# Reading a minibinder's interface with a Microviridae nonstructural protein

The target is a nonstructural protein from Microviridae sp., or possibly one domain of it: MKHQVLSVYDSKAKAFAQPFFTANREIALRAFAAAVNDRELLVGKFPQDYTLYLLGEFDDELGGINMLPQPENLGLAANFKTE

The starting design is a minibinder of 94 residues: SKKEIKKVMKALSGVTSKDIKRTFINVMKKLSDKALREILKAARKKGKPERRVARKMLKFAAKEGVKISEDDLAILEFLANLDALYDPDDDDDQ

This is the structural model for those sequences.
């Protein structure tokens, strides 16, 4: 199974958060959107400062991480707000 | 039970995300009332409850052998483990 490897970039800190893993990118997009629509979480309070990136894949059969040549921008947090 | 779930959701009235609330309900429906009372305690503590409650739900789901969907699991793990979601000054242990 190939797990997606993702991180949230904070443009104020100029840093990527600790990576997280999901079974596919759609699950990651839904989890990120859920957090963005919480007004008390930082990604919801300052959605212009946070961007979701795909970093690569982890193969749980081979034990390998296949990094993308560069992080793939999956969207600014503001793009996931439903208002 | 539905009664205990309602108490927890009342304590979580500050949580505004529909998807987070749905995940919390989905998981709590599968947990014992003993677990729900502990989750209620975590929900009532000062600070932002999302991290504390998600961590408790993961703990009790594992302890009670409850199956969580991949979508609900991703949300719980995101809330429980991604410190970047939270203000550094927040204290979820109080």
């Amino acid at each position: 199974m190939k797990h997606q490897v993702l991180s949230v970039y904070d443009s104020k800190a100029k840093a990527f958060a600790q990576p997280f893993f999901t079974a596919n990118r759609e699950i990651a997009l839904r989890a990120f959107a859920a957090a963005v629509n919480d007004r008390e979480l930082l990604v919801g309070k300052f959605p212009q400062d946070y961007t979701l990136y795909l970093l690569g894949e982890f193969d749980d059969e081979l034990g390998g991480i296949n990094m993308l040549p560069q992080p793939e921008n999956l969207g600014l947090a503001a793009n996931f707000k439903t208002e | 039970s539905k009664k205990e779930i309602k108490k927890v959701m009342k304590a979580l009235s500050g949580v505004t995300s529909k998807d987070i609330k749905r995940t919390f309900i989905n998981v709590m429906k599968k947990l014992s009332d003993k677990a729900l009372r502990e989750i209620l305690k975590a929900a009532r503590k000062k600070g932002k409850p999302e991290r504390r409650v998600a961590r408790k739900m993961l703990k009790f789901a594992a302890k009670e052998g409850v199956k969580i969907s991949e979508d609900d699991l991703a949300i719980l793990e995101f809330l429980a483990n991604l410190d970047a979601l939270y203000d550094p000054d927040d204290d979820d242990d109080q």

The target's site includes a helical surface, where A31, F32, A34 and A35 offer nonpolar contacts, along with strand residues V8, F20 and Y50. A charged loop, D38, R39 and E40, leads into its hydrophobic L41, L42 and V43.

Every structure and binding effect here is predicted by computation, with nothing measured in the lab. Each design is compared with the working design, meaning the best one so far.

## I to V at position 20

Is this swap a gain, a loss or a wash? A large predicted loss. The binder's I20, in helix 2, rests against target A34 and D38, whereas the valine design has no reliable bound arrangement. Valine is only one carbon smaller, which suggests that the fit depends on isoleucine's full reach.

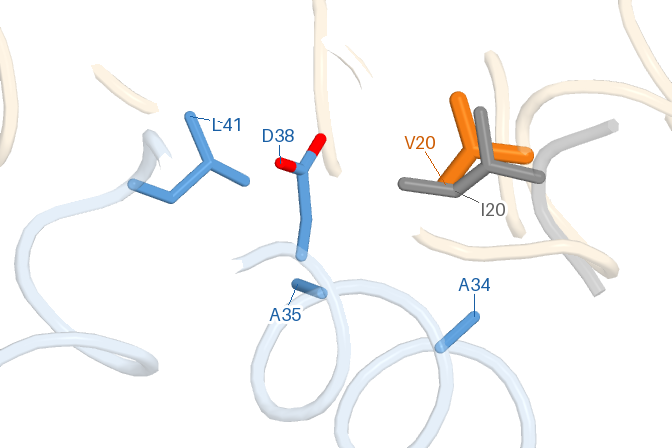
I to V at position 20, with the old side chain gray, the new one orange, and target A34, A35, D38 and L41 blue. These views use one predicted model apiece and draw its polar contacts as dashes; some don't hold up in repeat predictions, and the text doesn't count them.

## F to Y at position 78

Would tyrosine here improve on the working design? No, it is a major predicted setback. The binder's F78, in helix 5, nestles among target F20, A31, F32 and A35. Tyrosine trades A31 for target V8, while binder L85 loses its backbone hydrogen bond to target L42 and its contact with V43. The added hydroxyl probably sits poorly in this nonpolar patch.

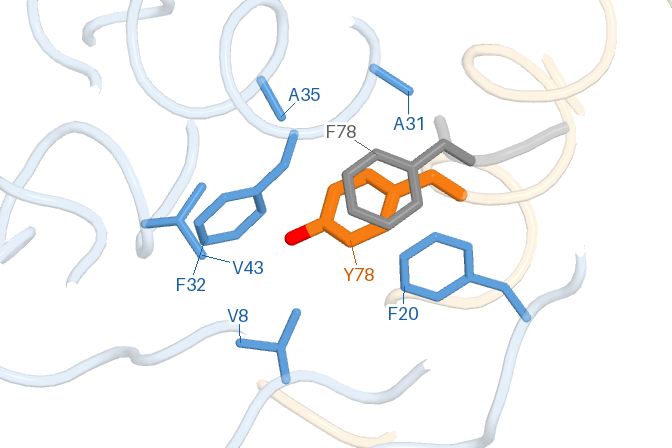
F to Y at position 78, with target V8, F20, A31, F32, A35 and V43.

## E to D at position 70

What is the verdict on a shorter acid? Detrimental to predicted binding. The binder's E70, in helix 5, only grazes target A23 and I27, and aspartate keeps just the brush with I27. Such faint contacts do not explain the decline.

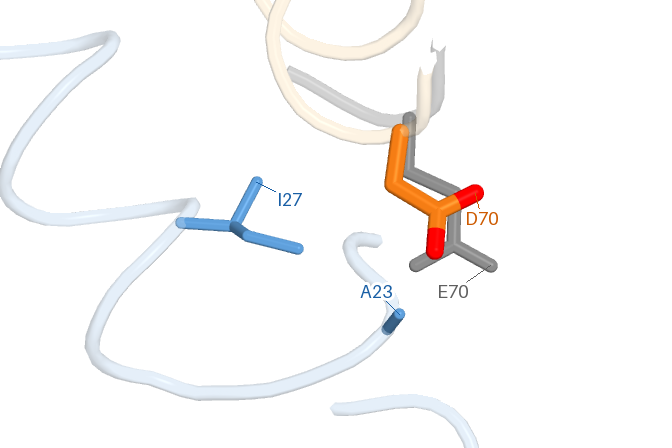
E to D at position 70, with target A23 and I27.

## I to F at position 20

How does an aromatic ring here affect affinity? Predicted affinity falls sharply. The new side chain keeps target A34 but meets A35 in place of D38. Nearby, binder T16 and S17 lose hydrogen bonds to the backbone of target R39 and A34, respectively. The bulkier ring seems to unsettle this binder loop, despite new contacts farther away.

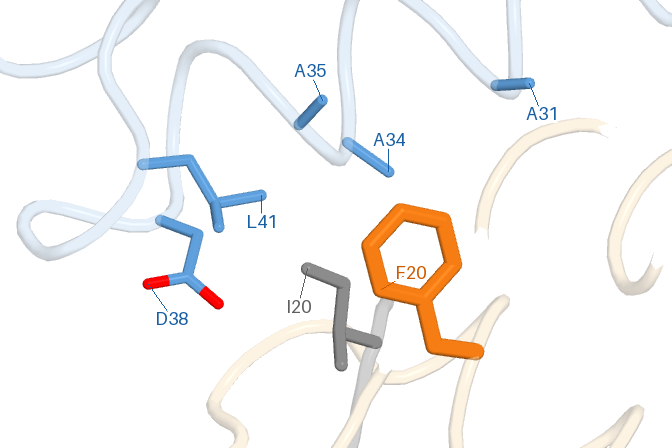
I to F at position 20, with target A31, A34, A35, D38 and L41.

## E to K at position 70

Does reversing this charge bring a gain, a loss or a wash? A predicted loss. Like glutamate, lysine merely skims target A23 and I27. Both an acid and a base have now fared worse than glutamate, for reasons the contacts leave unclear.

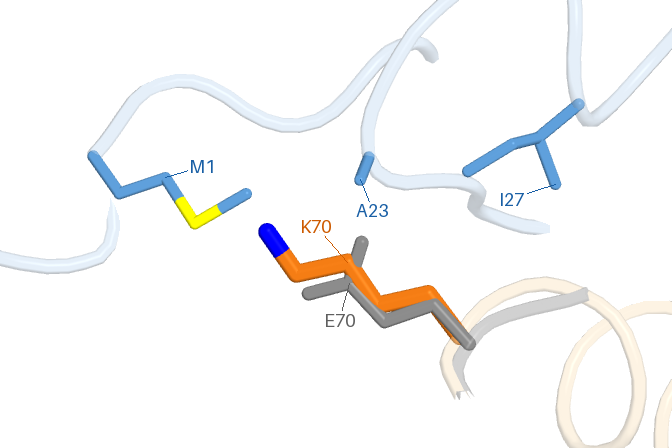
E to K at position 70, with target M1, A23 and I27.

## F to E at position 78

Would glutamate here make a better binder? No, the prediction is a severe setback. The ring that lies against target F20, A31, F32 and A35 is gone, and the binder can no longer be placed with confidence. Burying a charge among nonpolar residues is costly, a likely reason for the result.

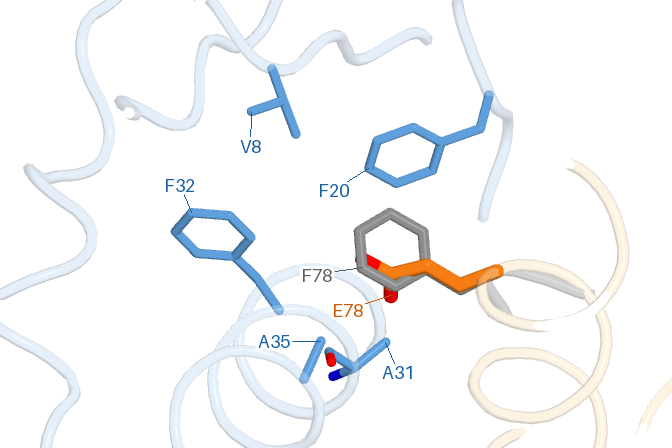
F to E at position 78, laid onto the earlier design's pose, with target V8, F20, A31, F32 and A35.

## D to E at position 87

What is the verdict on lengthening this acid? Neutral for predicted binding. The binder's loop residue D87 hardly reaches target L42, while glutamate lies against it and forms a salt bridge with target K45. A bridge on a flexible loop may be worth little in competition with water. The swap is not kept.

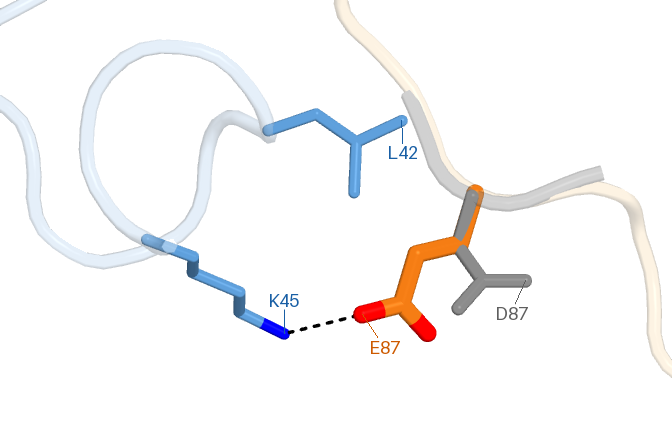
D to E at position 87, with target L42 and K45.

## G to A at position 14, K to V at position 48, L to F at position 85

What do these three loop swaps do to affinity? Computed affinity decreases. Binder A14, like glycine, only brushes target E40. Binder V48 still touches E40 but lacks lysine's hydrogen bond to its backbone. Binder F85 keeps leucine's links to target L42 and V43 and adds A35 and L41. Because the swaps arrive together, none can take the blame alone.

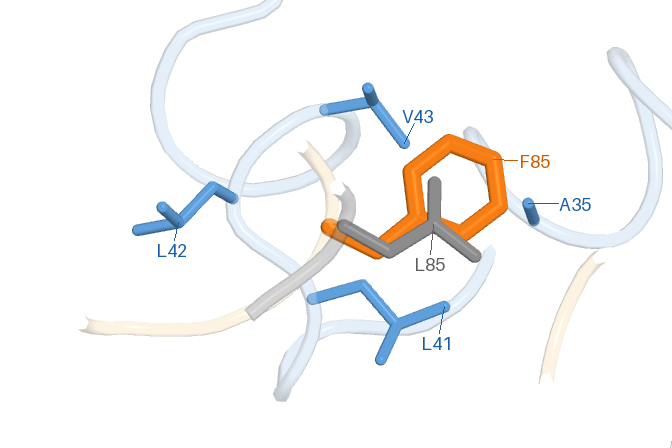
L to F at position 85, with target A35, L41, L42 and V43.

## T to A at position 16, D to Y at position 71, L to Y at position 79

Is this trio a gain, a loss or a wash? A heavy predicted loss, with no dependable bound structure. In the working design, T16 hydrogen bonds to the backbone of target N37 and R39, D71 forms a salt bridge with target R30, and L79 grazes target L41. The swaps remove a hydroxyl, remove a charge and add bulk, and any of these could matter.

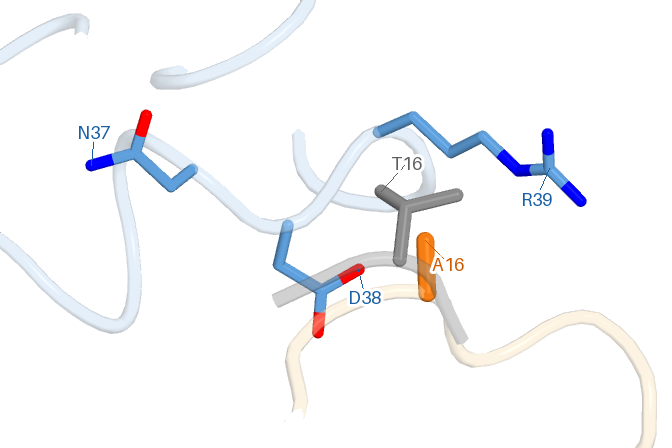
T to A at position 16, with target N37, D38 and R39.

## R to K at position 51

Would this swap improve on the working design? No, it is predicted to be a lateral move. Neither side chain makes lasting contact with the target from this spot in helix 4, which may explain the indifference. The starting sequence remains the working design.

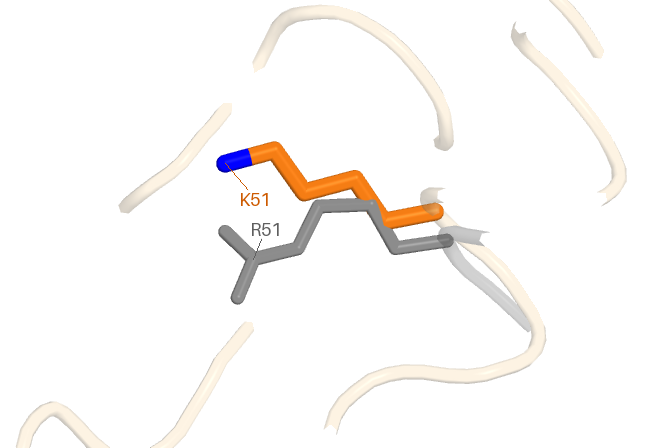
R to K at position 51, with no target residue close enough to draw.

## E to K at position 50

What is the verdict on this charge reversal? Beneficial to predicted binding. The binder's E50, in helix 4, touches target L41 but holds its negative charge near target D38. Lysine instead rests on D38 and forms salt bridges with both D38 and E40. Turning repulsion into attraction probably outweighs the hydrogen bond that binder K48 loses to the target's E40 backbone. This becomes the working design.

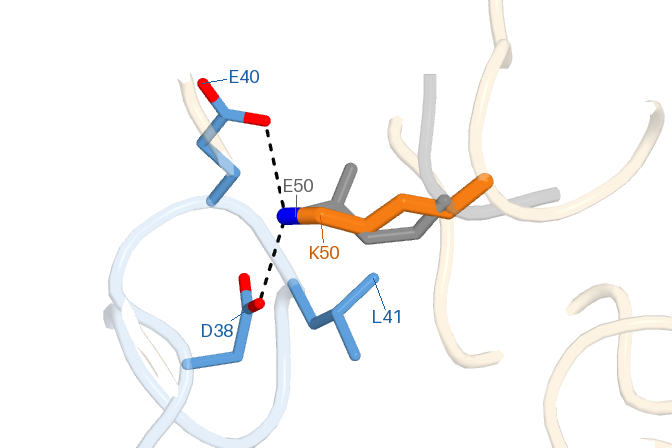
E to K at position 50, with target D38, E40 and L41.

## K to R at position 50, D to S at position 71, F to M at position 78

How does affinity respond to this combination? Modelled affinity drops steeply. Binder R50 keeps both of lysine's salt bridges, but S71 gives up the one to target R30. Binder M78 reaches target F20, A31 and F32 while missing A35, and binder L85 lets go of target L41, L42 and V43. The lost acid and ring are plausible causes, though neither is tested alone here.

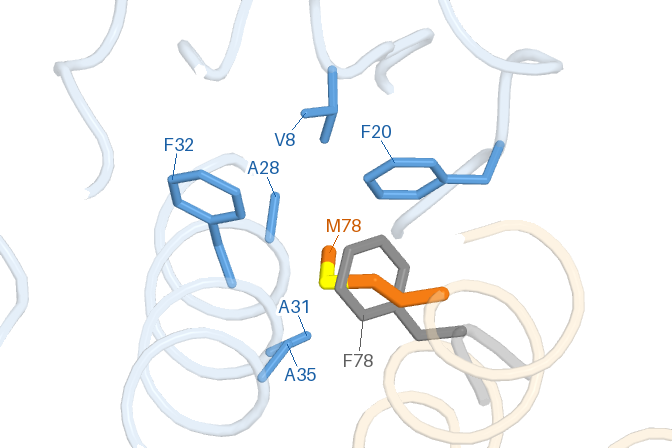
F to M at position 78, with target V8, F20, A28, A31, F32 and A35.

## L to Q at position 82

Is a polar residue here a gain, a loss or a wash? A predicted gain. The binder's loop residue L82 makes only glancing contact with target V8, A17 and Q18. Glutamine hydrogen bonds to the backbone of Q18, and binder F78 exchanges target A31 for V8. The amide likely secures a loop that leucine holds only loosely. The swap joins K50 in the working design.

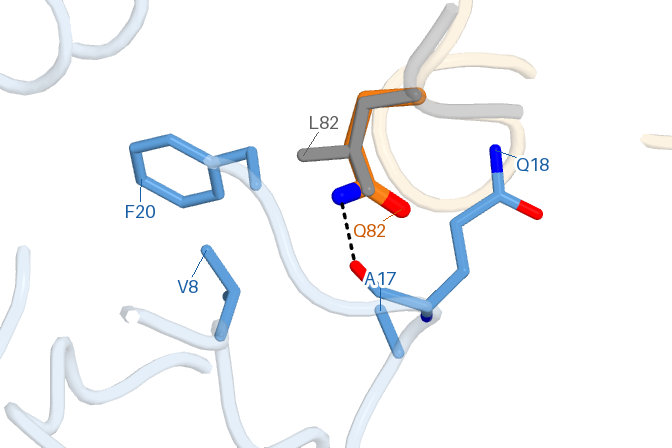
L to Q at position 82, with target V8, A17, Q18 and F20.

## K to R at position 50, E to D at position 77, A to F at position 84

Would these swaps improve on the working design? Yes, an improvement is predicted. Binder A84 scarcely meets the target, whereas F84 settles against target V8, A17, V43 and Y50. Binder R50 spreads over target D38, E40 and L41, keeping a salt bridge only to D38. Position 77 has no steady contact before or after. Burial of the new ring is an appealing explanation, but its share cannot be separated out. All three swaps carry forward.

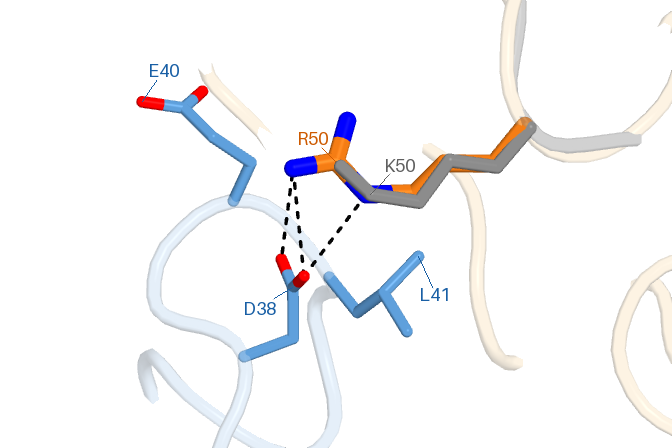
K to R at position 50, with target D38, E40 and L41.

## L to F at position 85

What is the verdict on this swap by itself? Strongly detrimental to predicted binding. Phenylalanine preserves leucine's backbone hydrogen bond with target L42 and contact with V43, and adds A35 and L41. Meanwhile, binder F78 loses target A35 and picks up A31, and binder T16 loses a backbone hydrogen bond to target D38. The new ring may compete with F78 for space, and the earlier design containing it also fares worse.

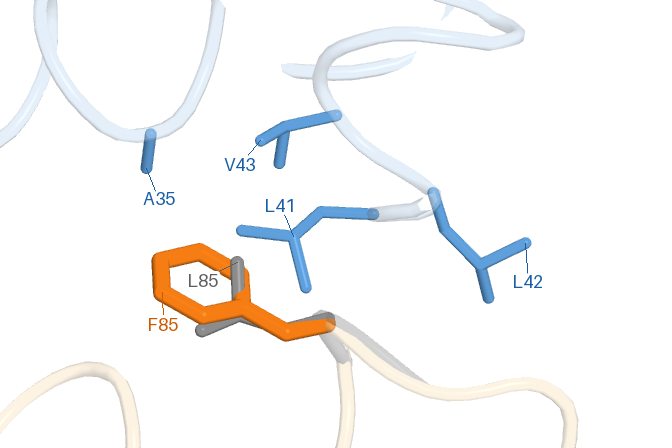
L to F at position 85, with target A35, L41, L42 and V43.

## L to F at position 79

What does a larger side chain here do to affinity? Predicted affinity decreases greatly. The binder's L79, in helix 5, just brushes target L41, while phenylalanine presses on both L41 and A35. Some other contacts form, but binder T16 loses its hydrogen bonds to target D38 and R39, and binder S17 comes off D38. As at position 20, bulk near target A35 appears to disturb this loop.

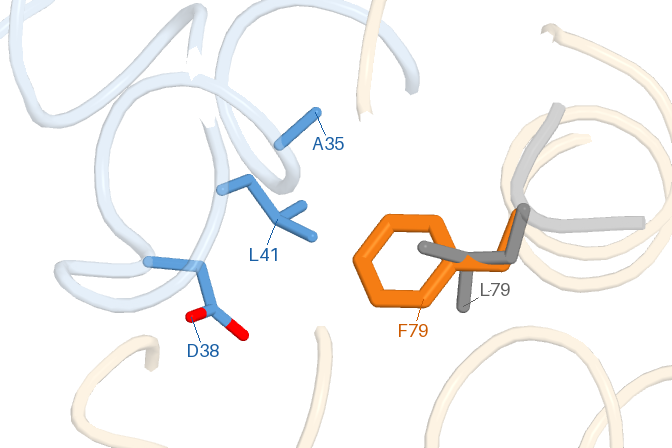
L to F at position 79, with target A35, D38 and L41.

## The final design

The best design overall has this sequence: SKKEIKKVMKALSGVTSKDIKRTFINVMKKLSDKALREILKAARKKGKPRRRVARKMLKFAAKEGVKISEDDLAILDFLANQDFLYDPDDDDDQ

Relative to the start, it carries E to R at position 50, E to D at position 77, L to Q at position 82 and A to F at position 84. It is predicted to bind far better, and its interface is modelled with confidence.

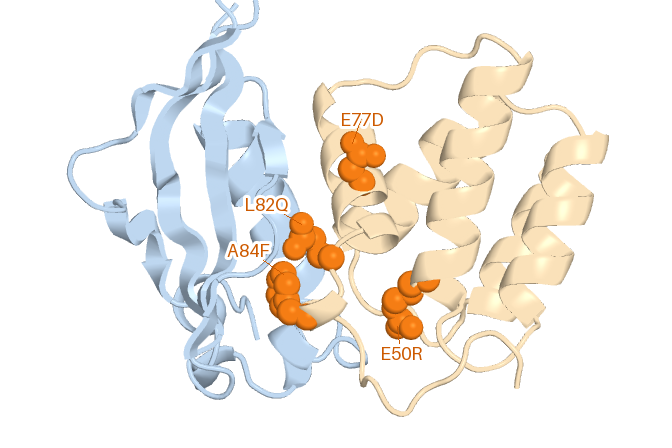
The whole final complex, with the target pale blue, the binder pale orange and side chains that differ from the start as orange spheres.

## What this target wants from a binder

The predictions favor a closely fitted nonpolar center, with binder I20 against target A34 and D38, binder F78 among target F20, F32 and A35, and binder L85 beside target L42 and V43. Binder I75 and Y86 add packing, though neither is varied.

Around that center, they favor a positive side chain at position 50, facing the target's acidic D38 and E40, and glutamine at position 82 to bond with the target's Q18 backbone. The best design also retains small hydroxyl residues at positions 16 and 17, keeps an acid at 71 opposite target R30, and places a ring at 84 against target V8, A17, V43 and Y50, although no design isolates these contributions.

The predictions argue against shrinking or enlarging binder I20, adding polarity at 78, and replacing E70 with aspartate or lysine. They also disfavor extra rings near target A35. Phenylalanine at binder position 20, 79 or 85 reaches that residue, yet each time established contacts give way and predicted binding suffers.